Designing a nanobody against a YfcL family protein

How can a binder cover exposed hydrophobic side chains while accommodating the charges around them? That is the problem at this largely helical site on a YfcL family protein from Reinekea, where aromatic and aliphatic residues lie among acidic groups and an arginine.

Target sequence: MSNLTADLNLEATQWSTQTVSALKQYEQSCADDQLFYIGYLIPLVERLELEDESLQATVEQWHTNYRGYVEQCMAEDNMSASDRQGVLQVFTEVLG

Starting nanobody: EVQLVESGGGLVQAGGSLRLSCVASGITISDDFMAWYRQPPGNERDWVATIYLGLTRYADSVKGRFTVSRDNAKNTLYLQMNSLEPEDTATYYCWDNKYDIWGQGTLVTVSS

Structure prediction before any mutation:
Amino acid sequence: MSNLTADLNLEATQWSTQTVSALKQYEQSCADDQLFYIGYLIPLVERLELEDESLQATVEQWHTNYRGYVEQCMAEDNMSASDRQGVLQVFTEVLG
Amino acid sequence: EVQLVESGGGLVQAGGSLRLSCVASGITISDDFMAWYRQPPGNERDWVATIYLGLTRYADSVKGRFTVSRDNAKNTLYLQMNSLEPEDTATYYCWDNKYDIWGQGTLVTVSS
């Protein structure tokens, strides 16, 4: 059976809800260092939802937008190279 | 109005201690990912400490000397600073990631 849901456009709230859920599920089994990276990521989903509240996009497009937003925020926050790598590693493990 | 207000800064001699407070109003900070940053005179803002849920994390330069904590009943984040050094001289800011808000800062000056 083909997976037709991968091609569907999601509203911002739909994308945000499922993305926060995935991050929180990973949070239950991750190491303490990864917990801080998840804690950084979750609020950014909600902040991006509000910035792009009218956007409808595929899951892949949303995750591309979210990755760019995370990278922008880490640069603005003067995050260390090792913490930036840790955040993005968790991003990839949870969201692909 | 949503805001964070730091207090407790001042002039202290090297080896001394201070406790900074960050009082939140208009929001509840329980369990939020929050951090202390500091900006030395003429320099960029540096990360100091983070609290998320009940876990804490510290920059190497302050580890063992500074303790971050949170009192949910008072809606307040604290930074206990012990064994202060002149290099700790900076304006200290608290930050809440969920709301992306910063306090106005409180100045700490450590004299030798």

The structures and effects described here are a model's predictions, plausible but untested by experiment. Residues are numbered sequentially along each chain, with no antibody numbering scheme. Each design is made from, and compared with, the best so far, called the working design.

1. What happens with N97S and D100Y together in the binder's CDR3? N97 hydrogen-bonds to target R47 and the backbone of Y40 and rests on P43, while D100 forms a salt bridge with R47. The modelled interface deteriorates sharply. S97 keeps only the P43 contact and a backbone hydrogen bond to R47, and Y100 lies against R47 without pairing charges. Serine may be too small or tyrosine too bulky, but their effects cannot be separated.

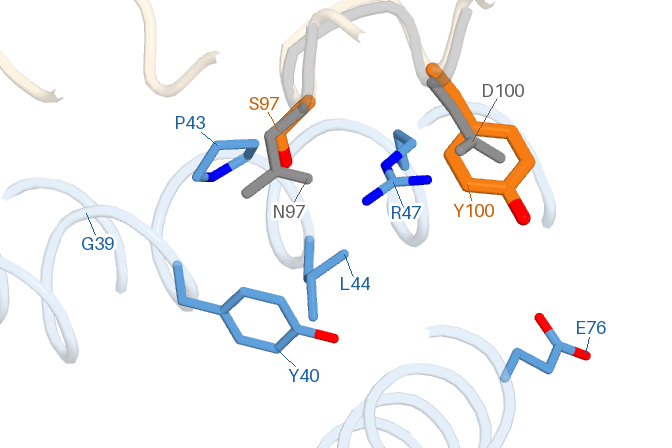
N97S and D100Y, with old side chains in gray, new ones in orange, and target residues including Y40, P43 and R47 in blue. These views use one predicted model apiece and draw its polar contacts as dashes; only those that persist from model to model count as bonds in the text.

2. How does R57V in CDR2 fare? The binder's arginine lies against target F36 and forms a salt bridge with D83. This design is expected to be a much weaker binder. It has no reliable placement on the target, plausibly because a short, neutral valine supplies neither the reach nor the charge of arginine.

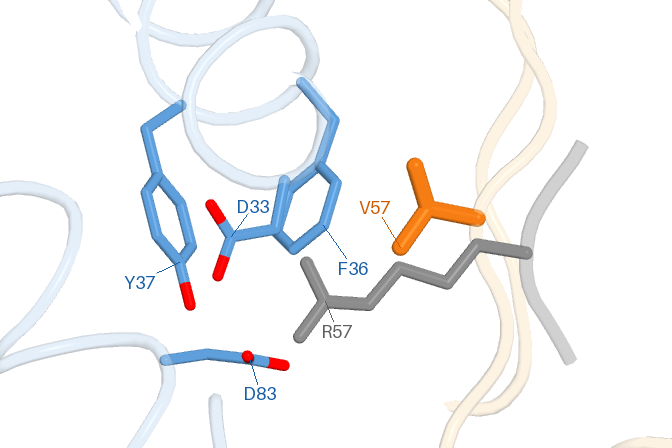
R57V with target F36, Y37 and D83.

3. What does Y52F do in CDR2? The binder's tyrosine hydrogen-bonds to target E27 and nestles against E27, L35, F36 and G39. The swap is computed to be highly unfavorable, and no dependable binding geometry emerges. Since only the hydroxyl is removed, its bond to the E27 carboxylate is probably an important anchor.

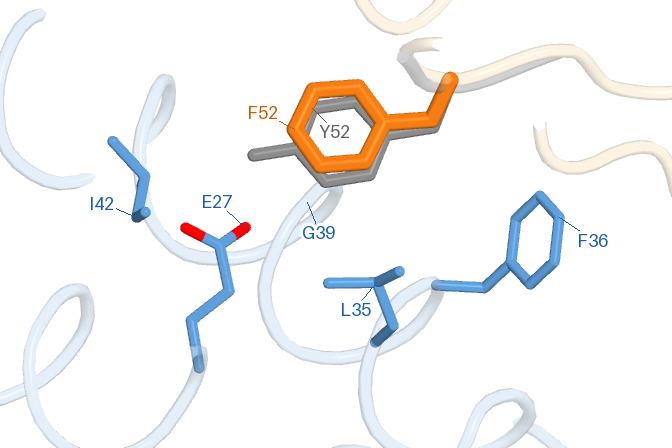
Y52F laid onto the earlier design's pose, with target E27, L35, F36 and G39.

4. What comes of pairing I51M with Y52D? In CDR2, I51 only grazes target F36, whereas Y52 bonds to E27 and covers the neighboring hydrophobic patch. The design underperforms by a wide margin in silico, and its position on the target is uncertain. Aspartate would remove the ring and bring a negative charge near E27, although methionine may also contribute.

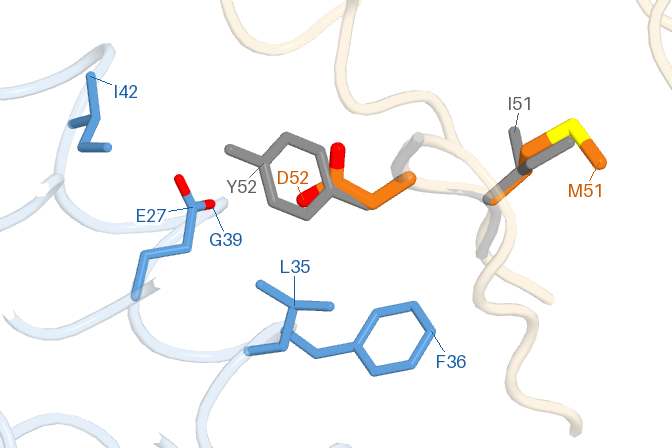
I51M and Y52D overlaid on the earlier pose, beside target E27, L35 and F36.

5. Does lengthening an acidic side chain with D100E matter? Binder D100 rests against target R47 and pairs with its charge. The swap is expected to reduce affinity. E100 retains the salt bridge, and the backbone of binder R45 gains a hydrogen bond to target N78. However, the longer side chain comes close to target E76, and repulsion between these acids may outweigh that gain.

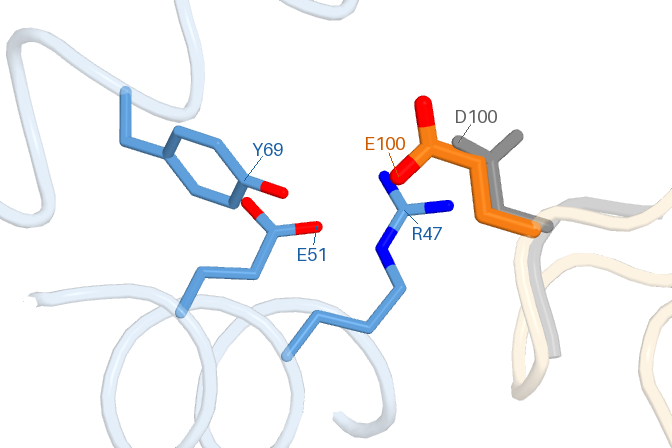
D100E with target R47, E51 and Y69.

6. What if Y52F is combined with D100H? The original binder residues provide the hydrogen bond to target E27 and the salt bridge to target R47, respectively. The modelled interface deteriorates greatly, leaving no trustworthy arrangement to inspect. Y52F alone already has a large cost, so little can be inferred about histidine.

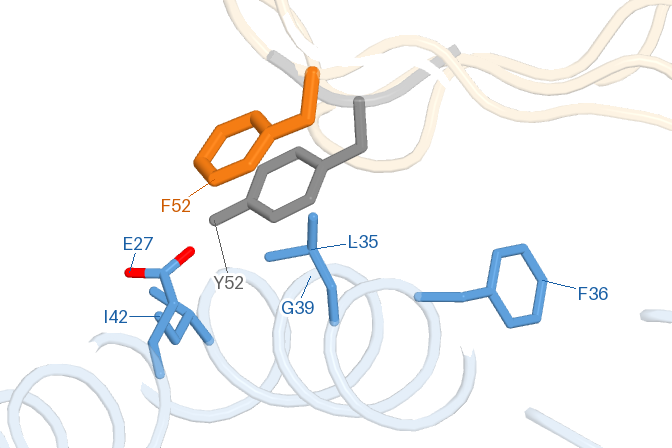
The Y52F swap with target E27, L35, F36 and G39.

7. How do Y52R and L53N behave together? Both CDR2 residues touch target L35, and Y52 also meets E27, F36 and G39. A far weaker binder is expected, with no clear docking position. Arginine could in principle pair with E27, but it may be a poor substitute for the ring's shape. Asparagine also takes away a hydrophobic neighbor of L35, so either swap could contribute.

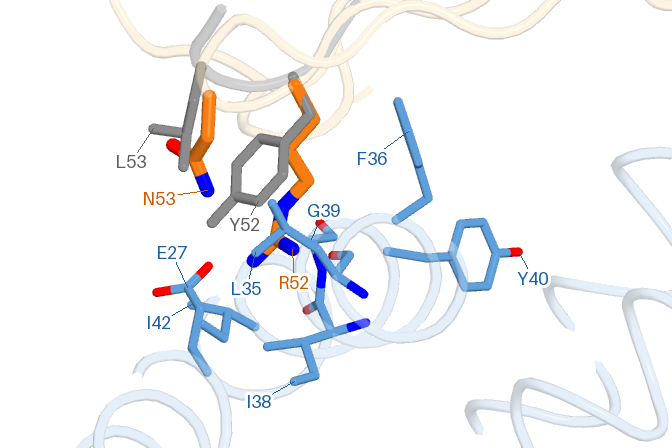
Y52R and L53N laid onto the earlier pose, with target E27, L35, F36 and G39.

8. What about Y52N with L55I? Binder Y52 links target E27 to the hydrophobic patch, and L55, also in CDR2, contacts target D32, L35 and F36. The pair is computed to be strongly unfavorable, and the nanobody cannot be placed with any certainty. Asparagine can donate a hydrogen bond but probably lacks tyrosine's reach and surface. The effect of isoleucine is not isolated.

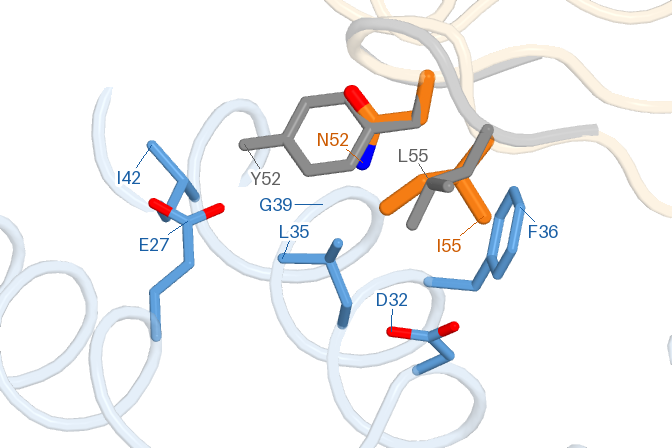
Y52N and L55I overlaid on the earlier pose, near target E27, D32, L35 and F36.

9. What does adding a hydroxyl through F33Y do in CDR1? The binder's phenylalanine sits against target F36, G39 and Y40. The modelled interface improves, and F33Y enters the working design. Y33 touches the same residues and shows no new hydrogen bond to the target, so the contacts do not explain the gain.

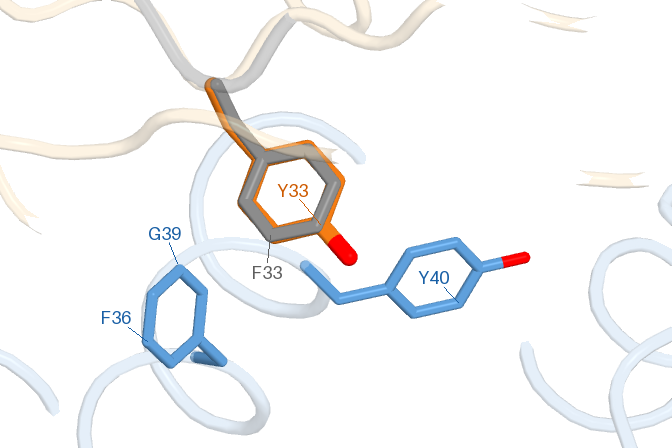
F33Y with target F36, G39 and Y40.

10. How does the site respond to a positive charge from L55K? Binder L55 lies against target L35, F36 and the acidic D32. The swap is expected to enhance affinity and is carried forward. K55 keeps those contacts and adds a salt bridge with D32, while binder W95 comes to rest on target Y40. Lysine probably suits this boundary because its hydrocarbon stem can lie along nonpolar residues while its tip meets the acid.

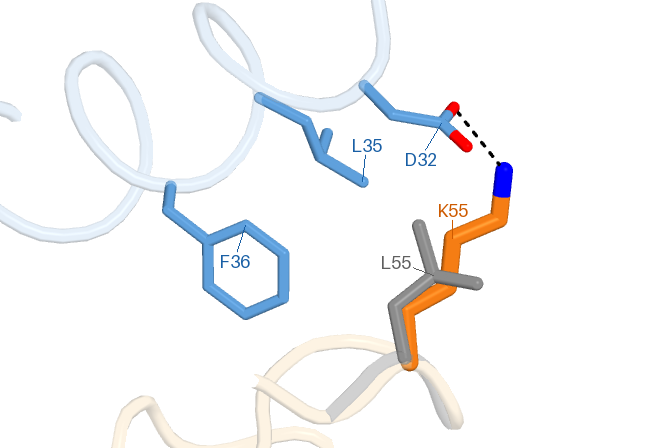
L55K with target D32, L35 and F36.

11. What follows from R57L? Binder R57 combines contact with target F36 and a salt bridge to D83. In silico, this variant underperforms the working design. Leucine still touches F36 but cannot pair with D83, which suggests that hydrophobic contact supplies only part of what arginine offers.

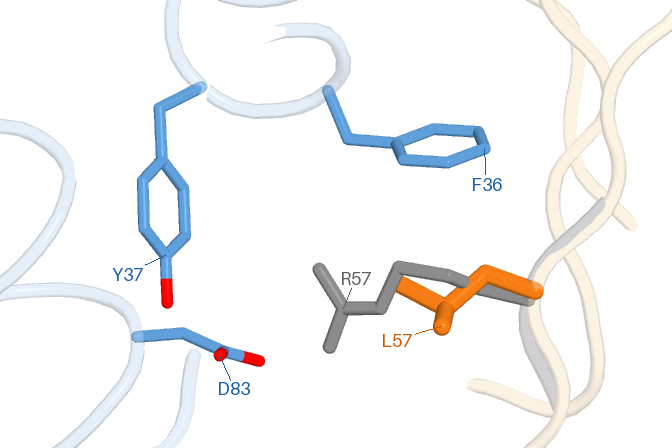
R57L with target F36, Y37 and D83.

12. How does R57H compare? It puts a polar ring in place of the binder arginine that spans target F36 and D83. The result is expected to be a weaker binder. H57 retains the F36 contact without the salt bridge. Histidine is shorter and mostly uncharged at neutral pH, so the missing charge pair is again the likely cost.

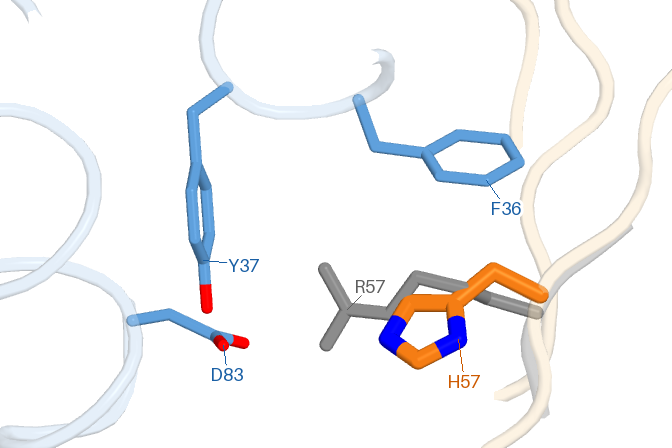
R57H beside target F36, Y37 and D83.

13. What is the effect of K98L in CDR3? The binder's lysine only brushes target P43, E46 and R47. Predicted affinity is essentially unchanged, and the working design keeps K98. Leucine settles against P43 and E46, and binder E44 gains a hydrogen bond to target N78. Added contacts evidently need not produce a better design.

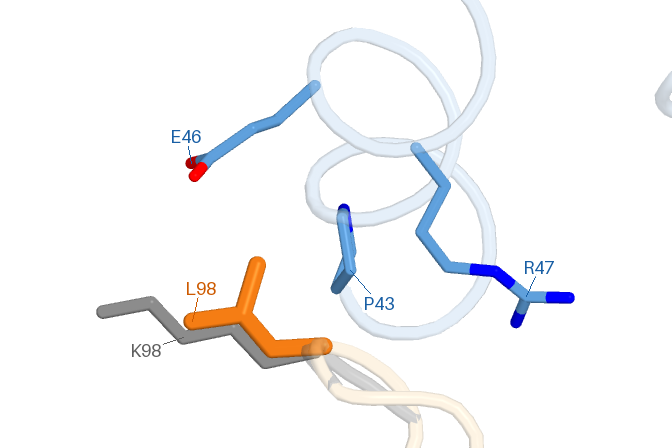
K98L with target P43, E46 and R47.

14. What happens when N97L accompanies D100N? Binder N97 touches target P43 and hydrogen-bonds to R47 and the Y40 backbone, while D100 pairs with the charge of R47. The design outperforms the working design in silico, and both swaps are kept. L97 lies against Y40 and P43 and preserves its backbone bond to R47, while N100 touches R47 without a salt bridge. Binder W95 shifts its contact from target Y40 to D77, and the binder's framework Y37 gains a hydrogen bond to the D77 backbone. Hydrophobic fit and this rearrangement may repay the lost polar bonds, but neither swap can be credited alone.

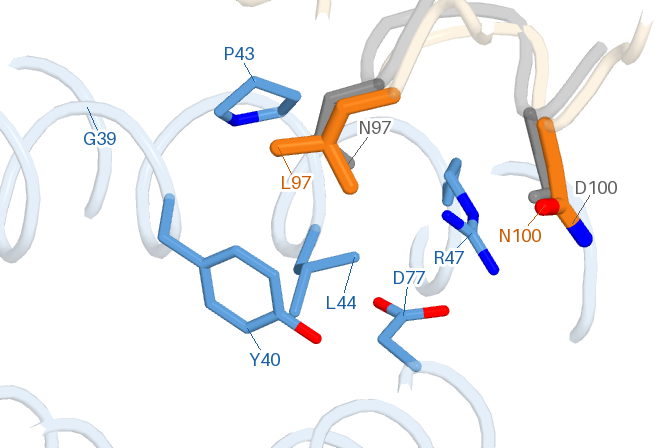
N97L and D100N with target Y40, P43, R47 and D77.

15. Does T50I in CDR2 make a difference? The binder's threonine rests against target F36. The modelled interface is about as good as before, so T50 stays. Isoleucine makes the same contact, and binder K98 now leans on target P43. Both threonine and isoleucine are beta-branched, so shape may matter more here than polarity.

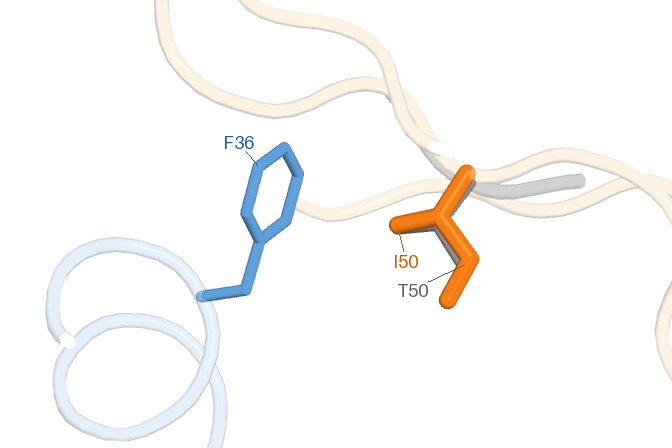
T50I with target F36.

16. How does Y33H affect the CDR1 contact? Binder Y33 covers target F36, G39 and Y40. The swap is expected to reduce affinity substantially. H33 hydrogen-bonds to the G39 backbone and still touches G39 and Y40, but loses F36. The bonds from binder Y37 and R45 to target D77 and N78 also disappear. A smaller, more polar ring may cover this patch poorly and alter how the framework sits.

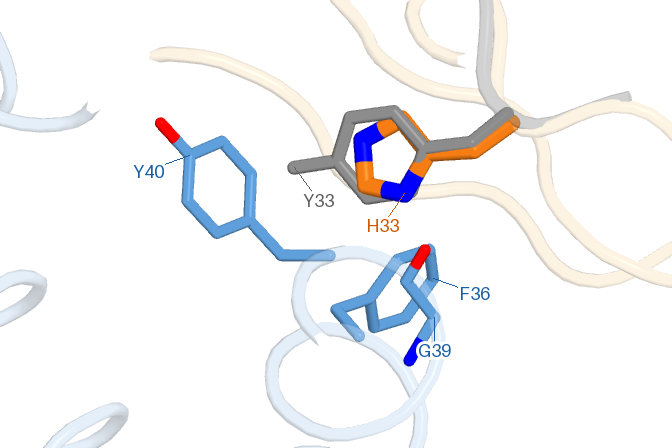
Y33H with target F36, G39 and Y40.

17. What does Y33D bring? It puts a short acid where the binder's ring meets target F36, G39 and Y40. The swap is computed to be very unfavorable, with no credible bound arrangement. Aspartate probably leaves the aromatic surface poorly covered, and its charge would be costly to bury there.

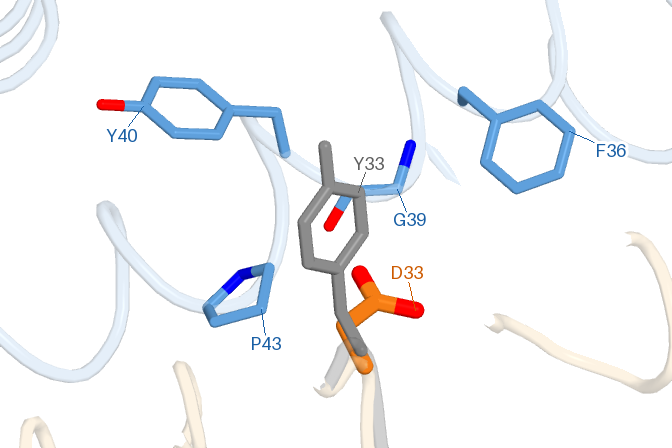
Y33D laid onto the earlier pose, with target F36, G39, Y40 and P43.

18. What is the result of L97F in CDR3? Binder L97 contacts target Y40 and P43, and its backbone bonds to R47. The modelled interface deteriorates markedly. F97 keeps these interactions and also reaches target L44, but binder Y37 and R45 lose their hydrogen bonds to target D77 and N78. The larger ring may gain local contact by pushing the rest of the nanobody out of position.

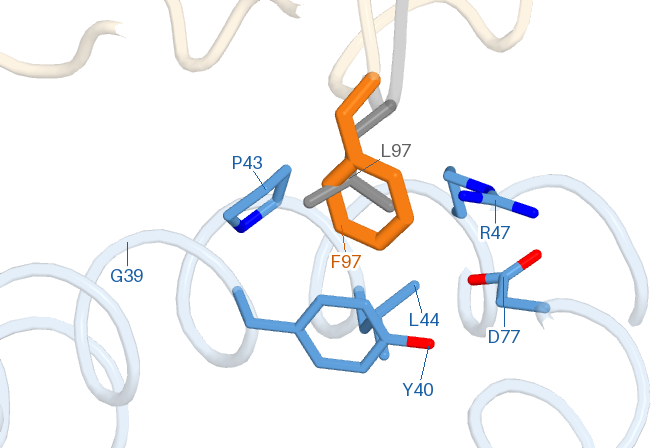
L97F with target Y40, P43, L44, R47 and D77.

19. How do Y33N and L97F act in combination? Binder Y33 lies on target F36, G39 and Y40, while L97 meets Y40, P43 and R47. The design underperforms severely in silico, and its binding geometry is unresolved. L97F is already costly alone, and losing the ring at position 33 may add to the damage.

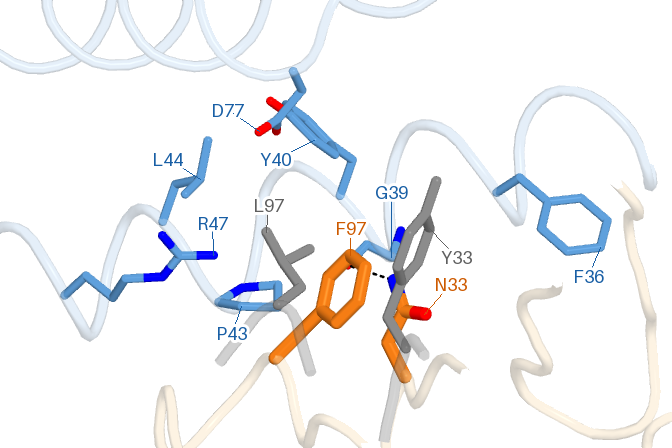
Y33N and L97F with target F36, G39, Y40, P43 and R47.

The best design overall is design 14, which carries F33Y, L55K, N97L and D100N. Its interface is modelled with confidence, and it is expected to be a much stronger binder than the starting nanobody.

Final sequence: EVQLVESGGGLVQAGGSLRLSCVASGITISDDYMAWYRQPPGNERDWVATIYLGKTRYADSVKGRFTVSRDNAKNTLYLQMNSLEPEDTATYYCWDLKYNIWGQGTLVTVSS

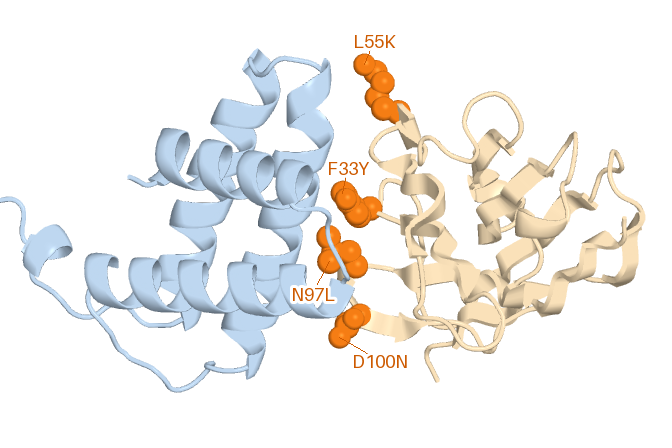
The whole final complex, with the target in pale blue, the binder in pale orange and side chains that differ from the start as orange spheres.

What, then, does this target want from a binder? The predictions favor covering the target's L35, F36, G39, Y40 and P43 while giving the surrounding acids suitable partners. On the binder, that means tyrosine at 52, with its hydroxyl bonded to target E27, and a large ring at 33, preferably tyrosine. It also means long, positive side chains at 55 and 57, where lysine and arginine touch target F36 and pair with D32 and D83, respectively.

In CDR3, the predictions favor leucine at 97 together with asparagine at 100, in an arrangement that retains the backbone bond to target R47 and lets the framework reach target D77 and N78. Binder positions 50 and 98 tolerate the hydrophobic swaps tried, without clear benefit. The predictions argue against removing the hydroxyl at 52, giving up arginine at 57, putting smaller polar or acidic residues at 33, enlarging 97 to phenylalanine, combining serine at 97 with tyrosine at 100, or extending an acid at 100 toward target E76.